# Side-chain swaps in an antibody Fv against a Bacillus YolD-like family protein

The target, a YolD-like family protein from Bacillus (possibly one domain of it): MLPEHVARLNPIIDEQQAEEFEAAIAYAMSVNKPLIFSIYESGVVNQLKGFTQYINYEKKMLHIKELSDDIHFVLLDDIVGVSYD

The starting Fv, numbered sequentially along each chain: VH: QVQLVQSGAEVKKPGSSVKVSCKASGGIFNQLRISWVRQAPGQGLEWMGGIFPFFRLKNYAQKFQGRVTITADESTSTAYMELSSLRSEDTAVYYCARPDNNDDDQSSSNDNFGAIWGQGTTVTVSS VL: QSALTQPASVSASPGQSITISCTGTSSDDGDFDYLSWYQQHPGKAPKLLIFDYKHLASGVSHRFSGSKSGNTASLTISGLQAEDEADYYCSSFDEGLIEVFGTGTKVTVL

The predicted pose of the binder on its target:
């Protein structure tokens, strides 16, 4: 059985990718536009579409509201993709 | 309740620099973009640049690249715009502005959008 | 340059309707989904009227409305009143975090 550091290390995004995601989040918040987030957690990438309503700076955590009004709390460091629409 | 209060009017000589401040009061400073827009006498609005304080992201209009510096100080909730190598055509009113997400309508995140503008700072460049 | 072009002036009598156009360049296909309209009275800061090309900002009269077709956005003021005499600007904000203001339109109430 392989060690579980197999376990689900977050993919490392480079500085340029991080800057691109931050710019997309900044733009979308400025124009009240939803984004599609790709979130890596425990070896799985899931997509979440929603509006960034608030950023907790100390926790580096986004509060993302889906179109269904459900609110998700997502660590910035877990985001591995951001796209429009 | 959120206000943007700008520093007072300035008279400057050509070739000098000016630094205008924009203090946010009554709200969260670092969540939303602060834009700088100027208006020369009898002229239209001209975007100069902006900053997202949380991400420290800055963008400048091409016309001002190399002459404008926009910064923010989160501890004082203040943004700054500095314009160097002033010319007479830089005589204008300088505004800061940001979006206003009205929290009074918590049931819909996309329907209650506004904007907050500072009162303007007159900069006169004359010899 | 990458400009939003507006008519320089528009005038009409009280109670009439006016429409102000805001046209992007032909080299800019112009996605106006996030276009804003601002009103500015002399000596005052601009005031947001419309965001997302058609949605009224908080506290703005329903006499203002916005629409778009192709690379042109339009602001309509119905039931024109004396206080509507002001300068009007469209504004766009793109994914590169660049803002552009239109050339501005002076509205005169006759």
């Amino acid at each position: 059985m392989l060690p579980e550091h197999v376990a689900r290390l977050n993919p490392i995004i480079d500085e340029q990718q991080a800057e691109e995601f931050e710019a997309a989040i900044a733009y979308a918040m400025s124009v009240n536009k939803p984004l599609i987030f790709s979130i890596y957690e425990s070896g799985v990438v899931n997509q979440l579409k929603g509006f960034t309503q608030y950023i907790n700076y100390e926790k580096k955590m986004l509060h993302i509201k889906e179109l269904s009004d459900d609110i998700h709390f997502v660590l910035l460091d877990d985001i591995v993709g951001v796209s429009y629409d | 309740q959120v206000q943007l209060v700008q520093s007072g009017a300035e008279v400057k000589k050509p070739g000098s620099s000016v630094k205008v401040s924009c203090k946010a009061s009554g709200g969260i400073f670092n969540q939303l973009r602060i834009s700088w827009v100027r208006q020369a006498p009898g002229q239209g609005l001209e975007w100069m640049g902006g900053i997202f304080p949380f991400f420290r992201l800055k963008n400048y209009a091409q016309k001002f690249q190399g002459r404008v510096t926009i910064t923010a100080d989160e501890s004082t909730s203040t943004a700054y715009m500095e314009l160097s190598s002033l010319r007479s055509e830089d005589t204008a009113v300088y505004y800061c502005a940001r979006p206003d997400n009205n929290d009074d309508d918590q049931s819909s995140s996309n329907d209650n959008f506004g904007a907050i503008w500072g009162q303007g700072t007159t900069v006169t460049v004359s010899s | 340059q990458s400009a939003l072009t507006q008519p320089a002036s528009v005038s009409a009598s009280p109670g009439q309707s006016i429409t102000i156009s805001c046209t992007g360049t032909s080299s800019d296909d112009g996605d106006f989904d996030y276009l804003s309209w601002y009103q500015q009275h002399p000596g005052k800061a601009p005031k947001l009227l419309i965001f997302d090309y058609k949605h009224l900002a908080s506290g703005v009269s329903h006499r203002f409305s916005g629409s778009k077709s192709g690379n042109t956005a339009s602001l309509t003021i119905s039931g024109l009143q004396a206080e509507d005499e002001a300068d009007y600007y469209c504004s766009s904000f793109d994914e590169g975090l660049i803002e552009v203001f239109g050339t501005g339109t002076k509205v005169t109430v006759l």

All structures and outcomes here are computed predictions, not laboratory measurements.

## Trial 1: VL L97V

Problem: VL L97, in CDR-L3, rests against the target's helical residues A23 and Y27. What happens when it becomes the shorter valine?

Solution: Predicted affinity is lower, and the Fv has no reliable placement on the target. Leucine's extra reach may matter here. The starting design stays.

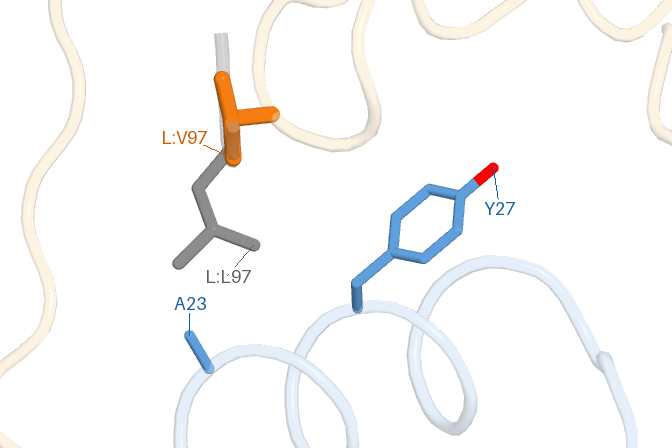
VL L97V beside target A23 and Y27, with the old side chain gray, the new one orange and target residues blue. Each close-up shows one of several predicted models, with close polar atoms joined by dashes; the description keeps to bonds found in a majority of the models.

## Trial 2: VH R33K

Problem: VH R33, in CDR-H1, only grazes target S30. How does lysine, with the same positive charge, compare?

Solution: The swap lowers predicted affinity and leaves the binding mode uncertain. So faint an original contact does not explain the loss. R33 is kept.

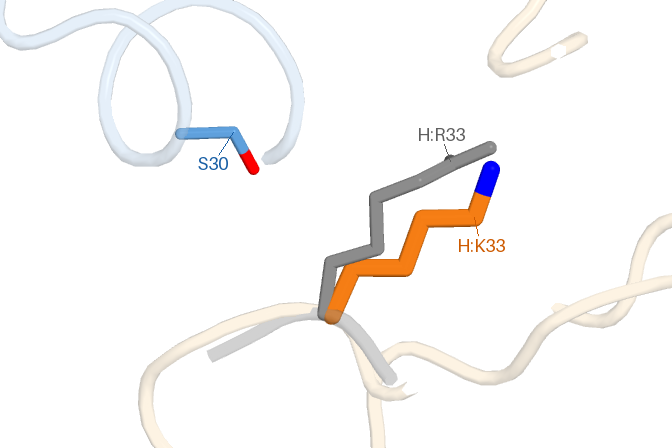
VH R33K near target S30.

## Trial 3: VH P99W

Problem: VH P99, at the base of CDR-H3, also just brushes target S30. What does a bulky tryptophan do here?

Solution: Predicted affinity is higher, making this the best design so far. W99 presses against S30, probably filling space that proline leaves open. The Fv also shifts: VH F54 reaches target K60 and VH F55 reaches target A26, while VL F93 loses target V31 and its backbone hydrogen bond to target Y27.

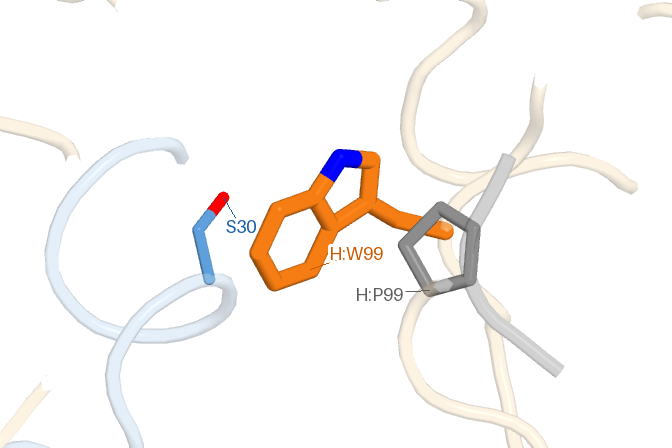
VH P99W at target S30, with the old binder overlaid on the new pose.

## Trial 4: VL E95L

Problem: VL E95, in CDR-L3, lies against target Y27 and Y84. How does nonpolar leucine fare beside these rings?

Solution: Predicted affinity is far lower, and the swap is dropped. No dependable pose emerges, so the cause is unclear, but aromatic neighbours evidently do not suit every hydrophobic side chain.

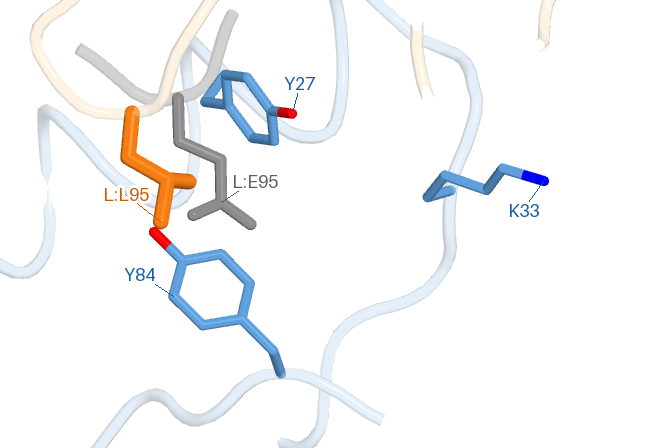
VL E95L with target Y27, K33 and Y84.

## Trial 5: VH L57T

Problem: VH L57, in CDR-H2, covers E22 and A23 on the target helix. What follows from a smaller, more polar threonine?

Solution: The result is lower predicted affinity, so L57 stays. T57 makes no lasting contact, probably because it is too short. The pose moves, separating VH F54 from target K60 and VH W99 from target S30.

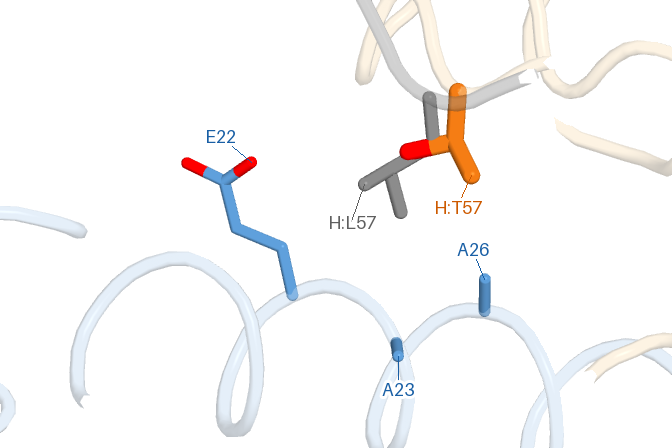
VH L57T near target E22, A23 and A26.

## Trial 6: VH Q31N

Problem: VH Q31, in CDR-H1, touches target Y54 and I55 in the starting design but has no stable contact in the best design so far. What does shortening it to asparagine do?

Solution: Predicted affinity rises, and N31 is carried forward. It nestles against target M29, Y54 and I55 and hydrogen-bonds to the I55 backbone, suggesting that the shorter amide suits this strand edge.

Elsewhere, VH F52 meets target M29, VL D52 forms a salt bridge with target K33, and VL F93 regains its bond to target Y27. VH F54 and F55 give up target K60 and A26, respectively.

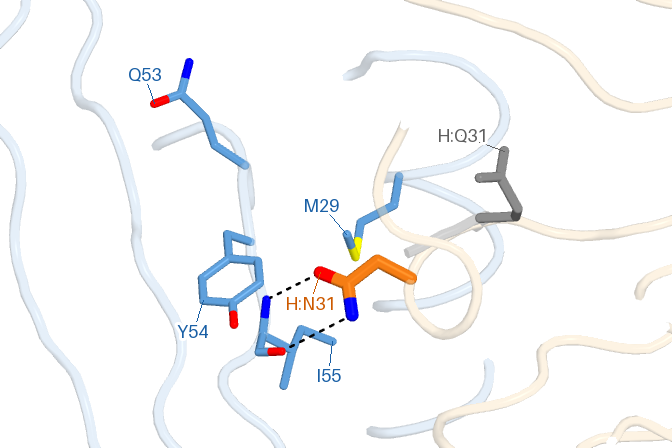
VH Q31N with target M29, Q53, Y54 and I55, the old binder overlaid on the new pose.

## Trial 7: VH F54I

Problem: VH F54, in CDR-H2, sits on target I55 and Y57. Does it matter whether this hydrophobic residue is a ring or a branched isoleucine?

Solution: Isoleucine gives lower predicted affinity and is set aside. It touches the same residues, but VL Y34 and D52 lose target K33, and VL F93 loses its bond to target Y27. The ring may help seat the whole Fv.

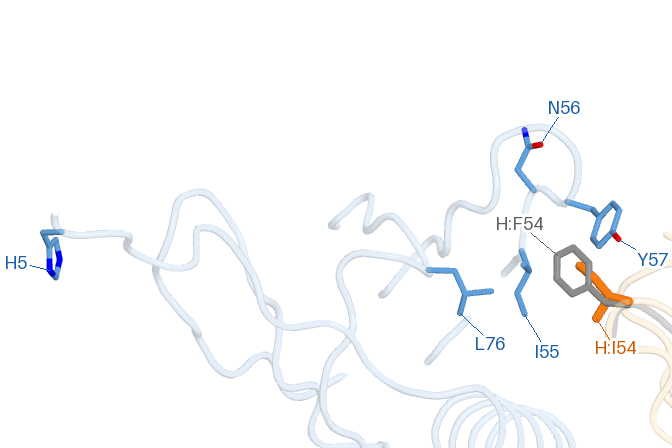
VH F54I with target I55, N56 and Y57.

## Trial 8: VH F55L

Problem: VH F55 spans target E22 and I25 on the helix and I55 on a strand. What changes with leucine?

Solution: Predicted affinity is far lower, and F55 remains. L55 reaches only target A26, apparently unable to bridge helix and strand. VH I28, F52 and L57 lose target Y54, M29 and A23, respectively. A new salt bridge from VH D103 to target K65 does not compensate.

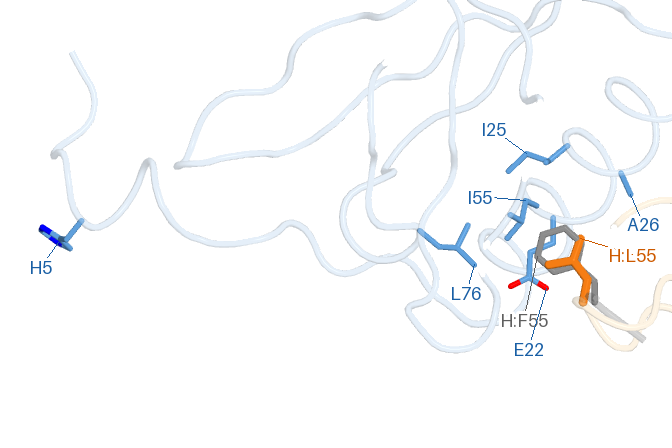
VH F55L among target E22, I25, A26, I55 and L76.

## Trial 9: VH L57R and VL Y34M

Problem: VH L57 contacts target E22 and A23, while VL Y34, in CDR-L1, contacts target V31 and K33. What do arginine and methionine do in their places?

Solution: Together they lower predicted affinity, and neither is kept. R57 retains A23 and hydrogen-bonds to the target E19 backbone, but leaves E22. M34 retains V31 and makes a backbone hydrogen bond to target Y27, but leaves K33. VL F32 gains target Y27 and K33, while VL F93 loses target S30. The new bonds may not repay the lost packing, though either swap could be responsible.

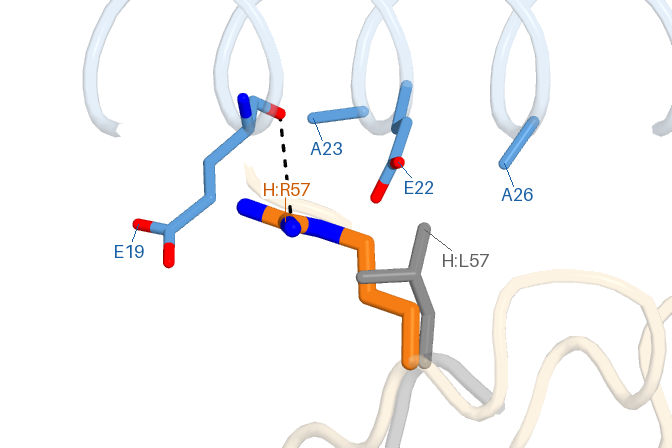
VH L57R with target E19, E22, A23 and A26.

## Trial 10: VH R56T and VL Y34L

Problem: VH R56, in CDR-H2, has no persistent target contact, and VL Y34 lies against target V31 and K33. How do threonine and leucine compare?

Solution: Predicted affinity falls, so both are discarded. T56 stays out of contact, and L34 touches target Y27 and V31. VH L57 loses target E22, and VL F93 loses its bond to Y27. Removing the ring at VL 34 may contribute, but its effect is not isolated.

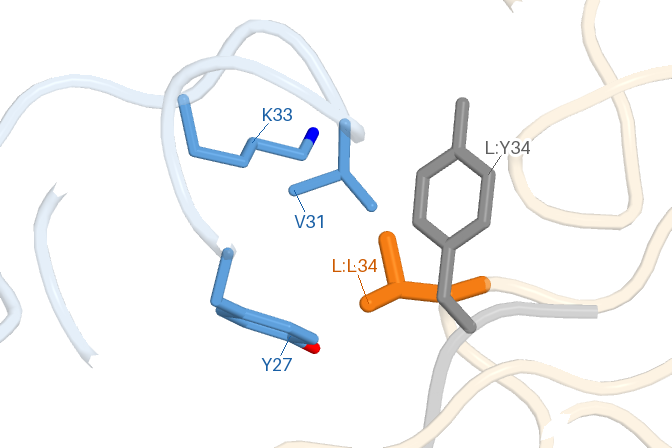
VL Y34L with target Y27, V31 and K33.

## Trial 11: VH D104Y, VL Y34M and VL L97I

Problem: VH D104, in CDR-H3, skims target K65. VL Y34 touches target V31 and K33, and VL L97 touches target Y27. What comes of changing them to tyrosine, methionine and isoleucine?

Solution: The combination has far lower predicted affinity and is abandoned. With no trustworthy pose, the loss cannot be traced to one swap. It does echo the earlier results with Y34M and with a beta-branched residue at VL 97.

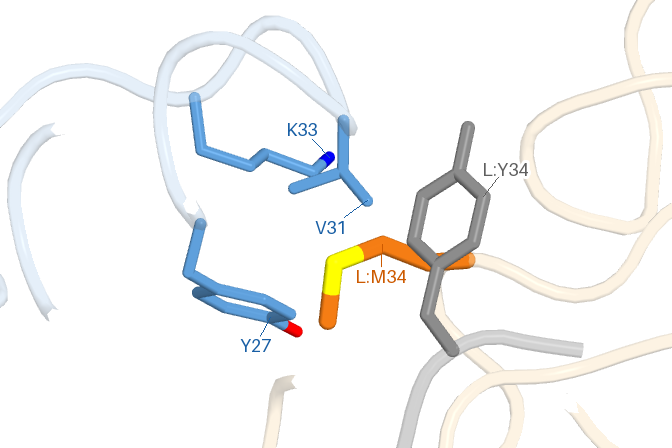
VL Y34M near target Y27, V31 and K33.

## Trial 12: VL Y34F and VL E95P

Problem: VL Y34 meets target V31 and K33, and VL E95 meets target Y27 and Y84. What happens when the first loses its hydroxyl and the second becomes proline?

Solution: Predicted affinity is higher, and both swaps join the best design so far. F34 keeps V31 but not K33, while P95 keeps both tyrosines. Proline can lie against aromatic rings and may stiffen CDR-L3, though neither swap is tested alone. Glutamate's charge appears dispensable, so the result with E95L may reflect shape.

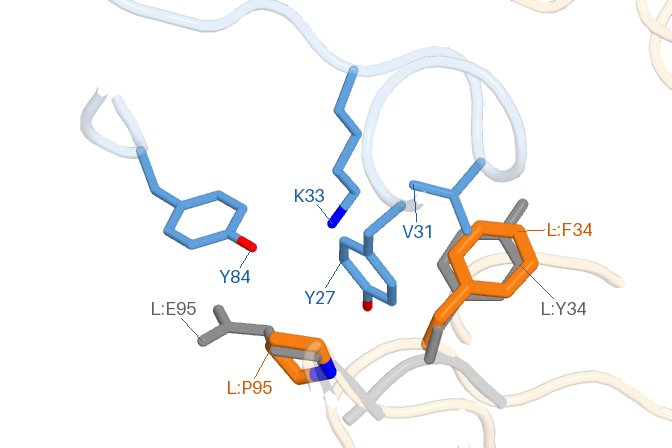
VL Y34F and E95P with target Y27, V31, K33 and Y84.

## Trial 13: VH R33Y, F52A and N101P

Problem: VH R33 grazes target S30, VH F52 in CDR-H2 covers target A26 and M29, and VH N101 in CDR-H3 contacts target N32. How do tyrosine, alanine and proline fare?

Solution: Lower predicted affinity rules this set out. Y33 still grazes S30 and P101 holds N32, but A52 only brushes A26. VH F55 and VL L97 pick up A26, while VL F93 loses S30. Losing the F52 ring is a plausible cause, although the other swaps may contribute.

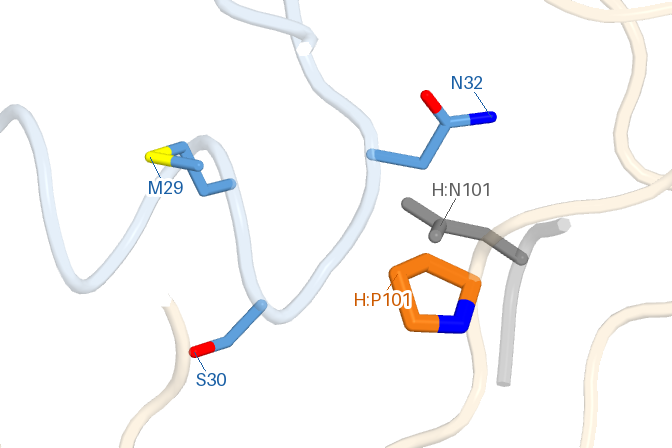
VH N101P with target M29, S30 and N32.

## Trial 14: VL F93L

Problem: VL F93, in CDR-L3, lies across target Y27, S30 and V31, with a backbone hydrogen bond to Y27. What does leucine do here?

Solution: Predicted affinity is about the same, and F93 stays. L93 keeps only the packing against Y27, and VH L57 loses target E22. New contacts from VH N31 to target Y54 and VL L97 to target A26 may offset this.

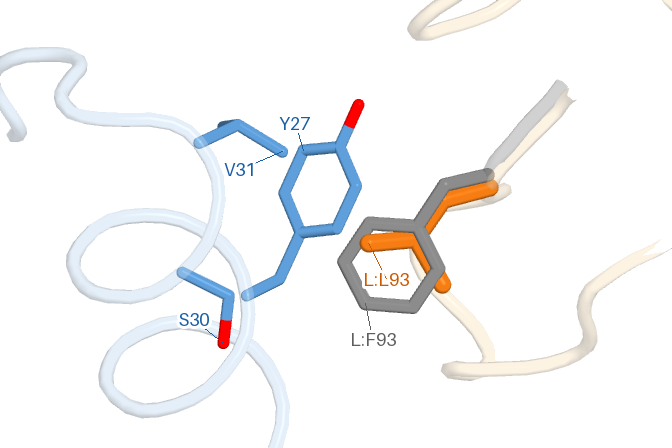
VL F93L with target Y27, S30 and V31.

## Trial 15: VH N101R and VL D33A

Problem: VH N101 rests on target N32, and VL D33, in CDR-L1, lightly touches target Y27. What is the effect of arginine and alanine?

Solution: The pair leaves predicted affinity essentially unchanged and is not adopted. R101 contacts target M29 and N32 and hydrogen-bonds to the M29 backbone, while A33 still skims Y27. The added contacts may be worth little, or the swaps may cancel.

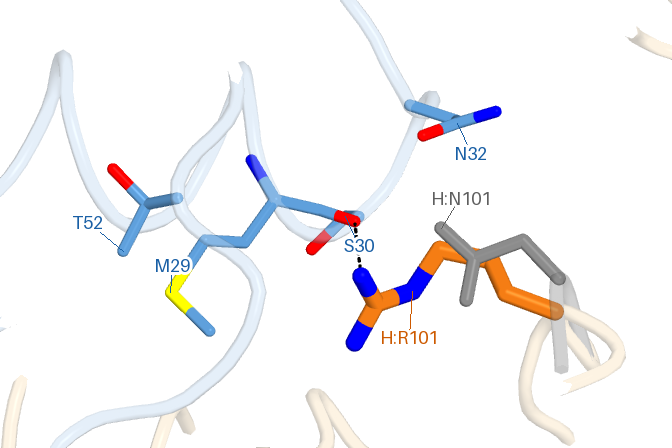
VH N101R with target M29, S30, N32 and T52.

## Trial 16: VH N112E

Problem: VH N112, in CDR-H3, makes no consistent target contact. Does a negative charge here matter?

Solution: Predicted affinity holds roughly level, so N112 remains. E112 also stays clear of the target, which probably explains the indifference.

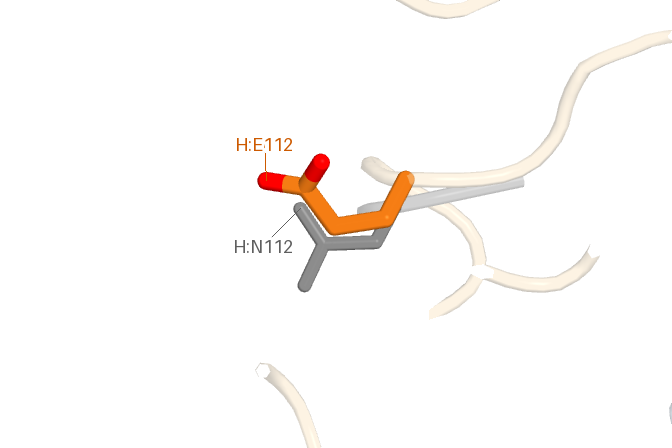
VH N112E, with no target residue near enough to draw.

## Trial 17: VH F55Y, VH L57A and VL D52W

Problem: VH F55 sits among target E22, I25, I55 and L76. VH L57 covers target E22 and A23, and VL D52, in CDR-L2, pairs with target K33. What do tyrosine, alanine and tryptophan bring?

Solution: Predicted affinity is far lower, and none is retained. The complex has no convincing arrangement. A hydroxyl in a largely nonpolar site, reduced helix coverage and a lost salt bridge could each contribute.

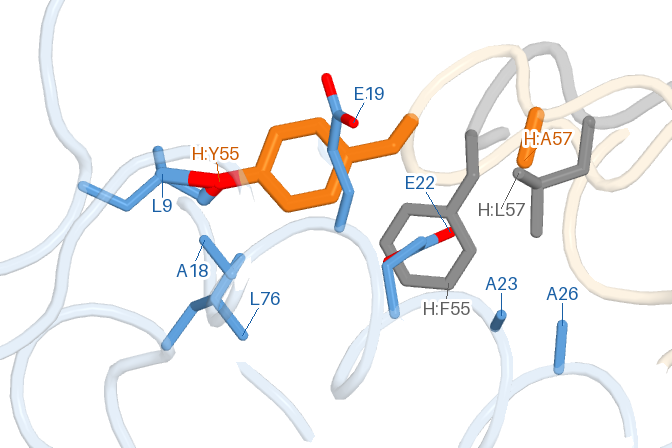
VH F55Y and L57A near target E22, A23, A26 and L76.

## Trial 18: VH R33Y, D100G and N101R

Problem: VH R33 brushes target S30, VH D100 in CDR-H3 has no regular contact, and VH N101 touches target N32. What happens with tyrosine, glycine and arginine?

Solution: Predicted affinity is higher, and all are carried forward. The direct contacts are faint: Y33 with S30, G100 with target M29 and S30, and R101 with N32. VH F113 now also rests on S30. Glycine may let the loop settle differently, but D100G is never tested alone, and the other swaps appear earlier only in different combinations.

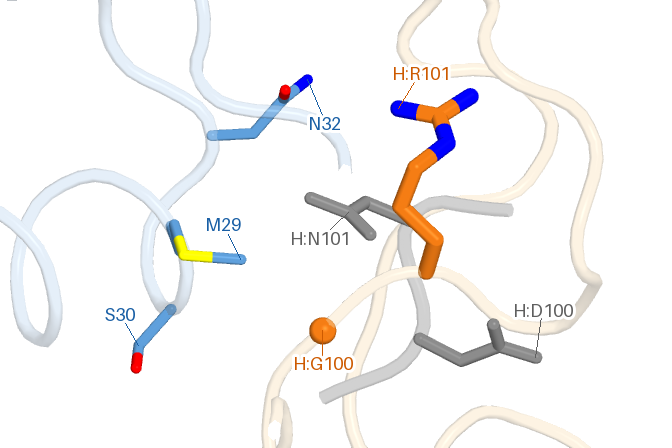
VH N101R and D100G with target M29, S30 and N32.

## The resulting design

The best design overall comes from trial 18: VH: QVQLVQSGAEVKKPGSSVKVSCKASGGIFNNLYISWVRQAPGQGLEWMGGIFPFFRLKNYAQKFQGRVTITADESTSTAYMELSSLRSEDTAVYYCARWGRNDDDQSSSNDNFGAIWGQGTTVTVSS VL: QSALTQPASVSASPGQSITISCTGTSSDDGDFDFLSWYQQHPGKAPKLLIFDYKHLASGVSHRFSGSKSGNTASLTISGLQAEDEADYYCSSFDPGLIEVFGTGTKVTVL

It carries VH Q31N, R33Y, P99W, D100G and N101R, plus VL Y34F and E95P. Its predicted affinity is far higher than the starting design's, and its interface is modelled with confidence.

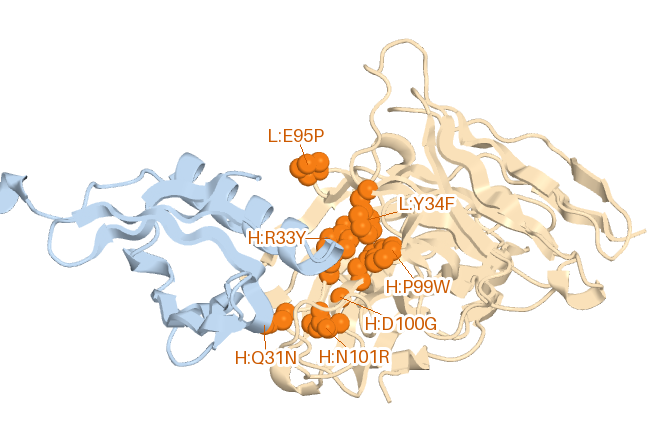
The final complex, with the target pale blue, the binder pale orange and side chains that differ from the start as orange spheres.

## What this target wants

The predictions favor broad hydrophobic coverage of the target helix from E22 to V31 and the neighbouring strand. VH F55 bridges them at target E22, I25, I55 and L76, flanked by VH F52, F54 and L57. A short amide at VH 31 bonds to the target I55 backbone, and VH I28 covers target Y54. Bulky VH W99 and F113 meet target S30.

VL F93, P95 and L97 surround target Y27, with leucine tolerated at 93. VL F34 covers target V31, and acidic VL D52 pairs with target K33. CDR-H3 adds hydrogen bonds from VH Q106, S107 and N110 around target Q53, K65 and N32, though these positions are not varied.

The predictions disfavor aliphatic replacements at VH 54 and 55, threonine at VH 57, lysine at VH 33, leucine at VL 95 and valine at VL 97. Less certainly, since the evidence comes from combined swaps, they also favor keeping the rings at VH 52 and VL 34 and the salt bridge to target K33.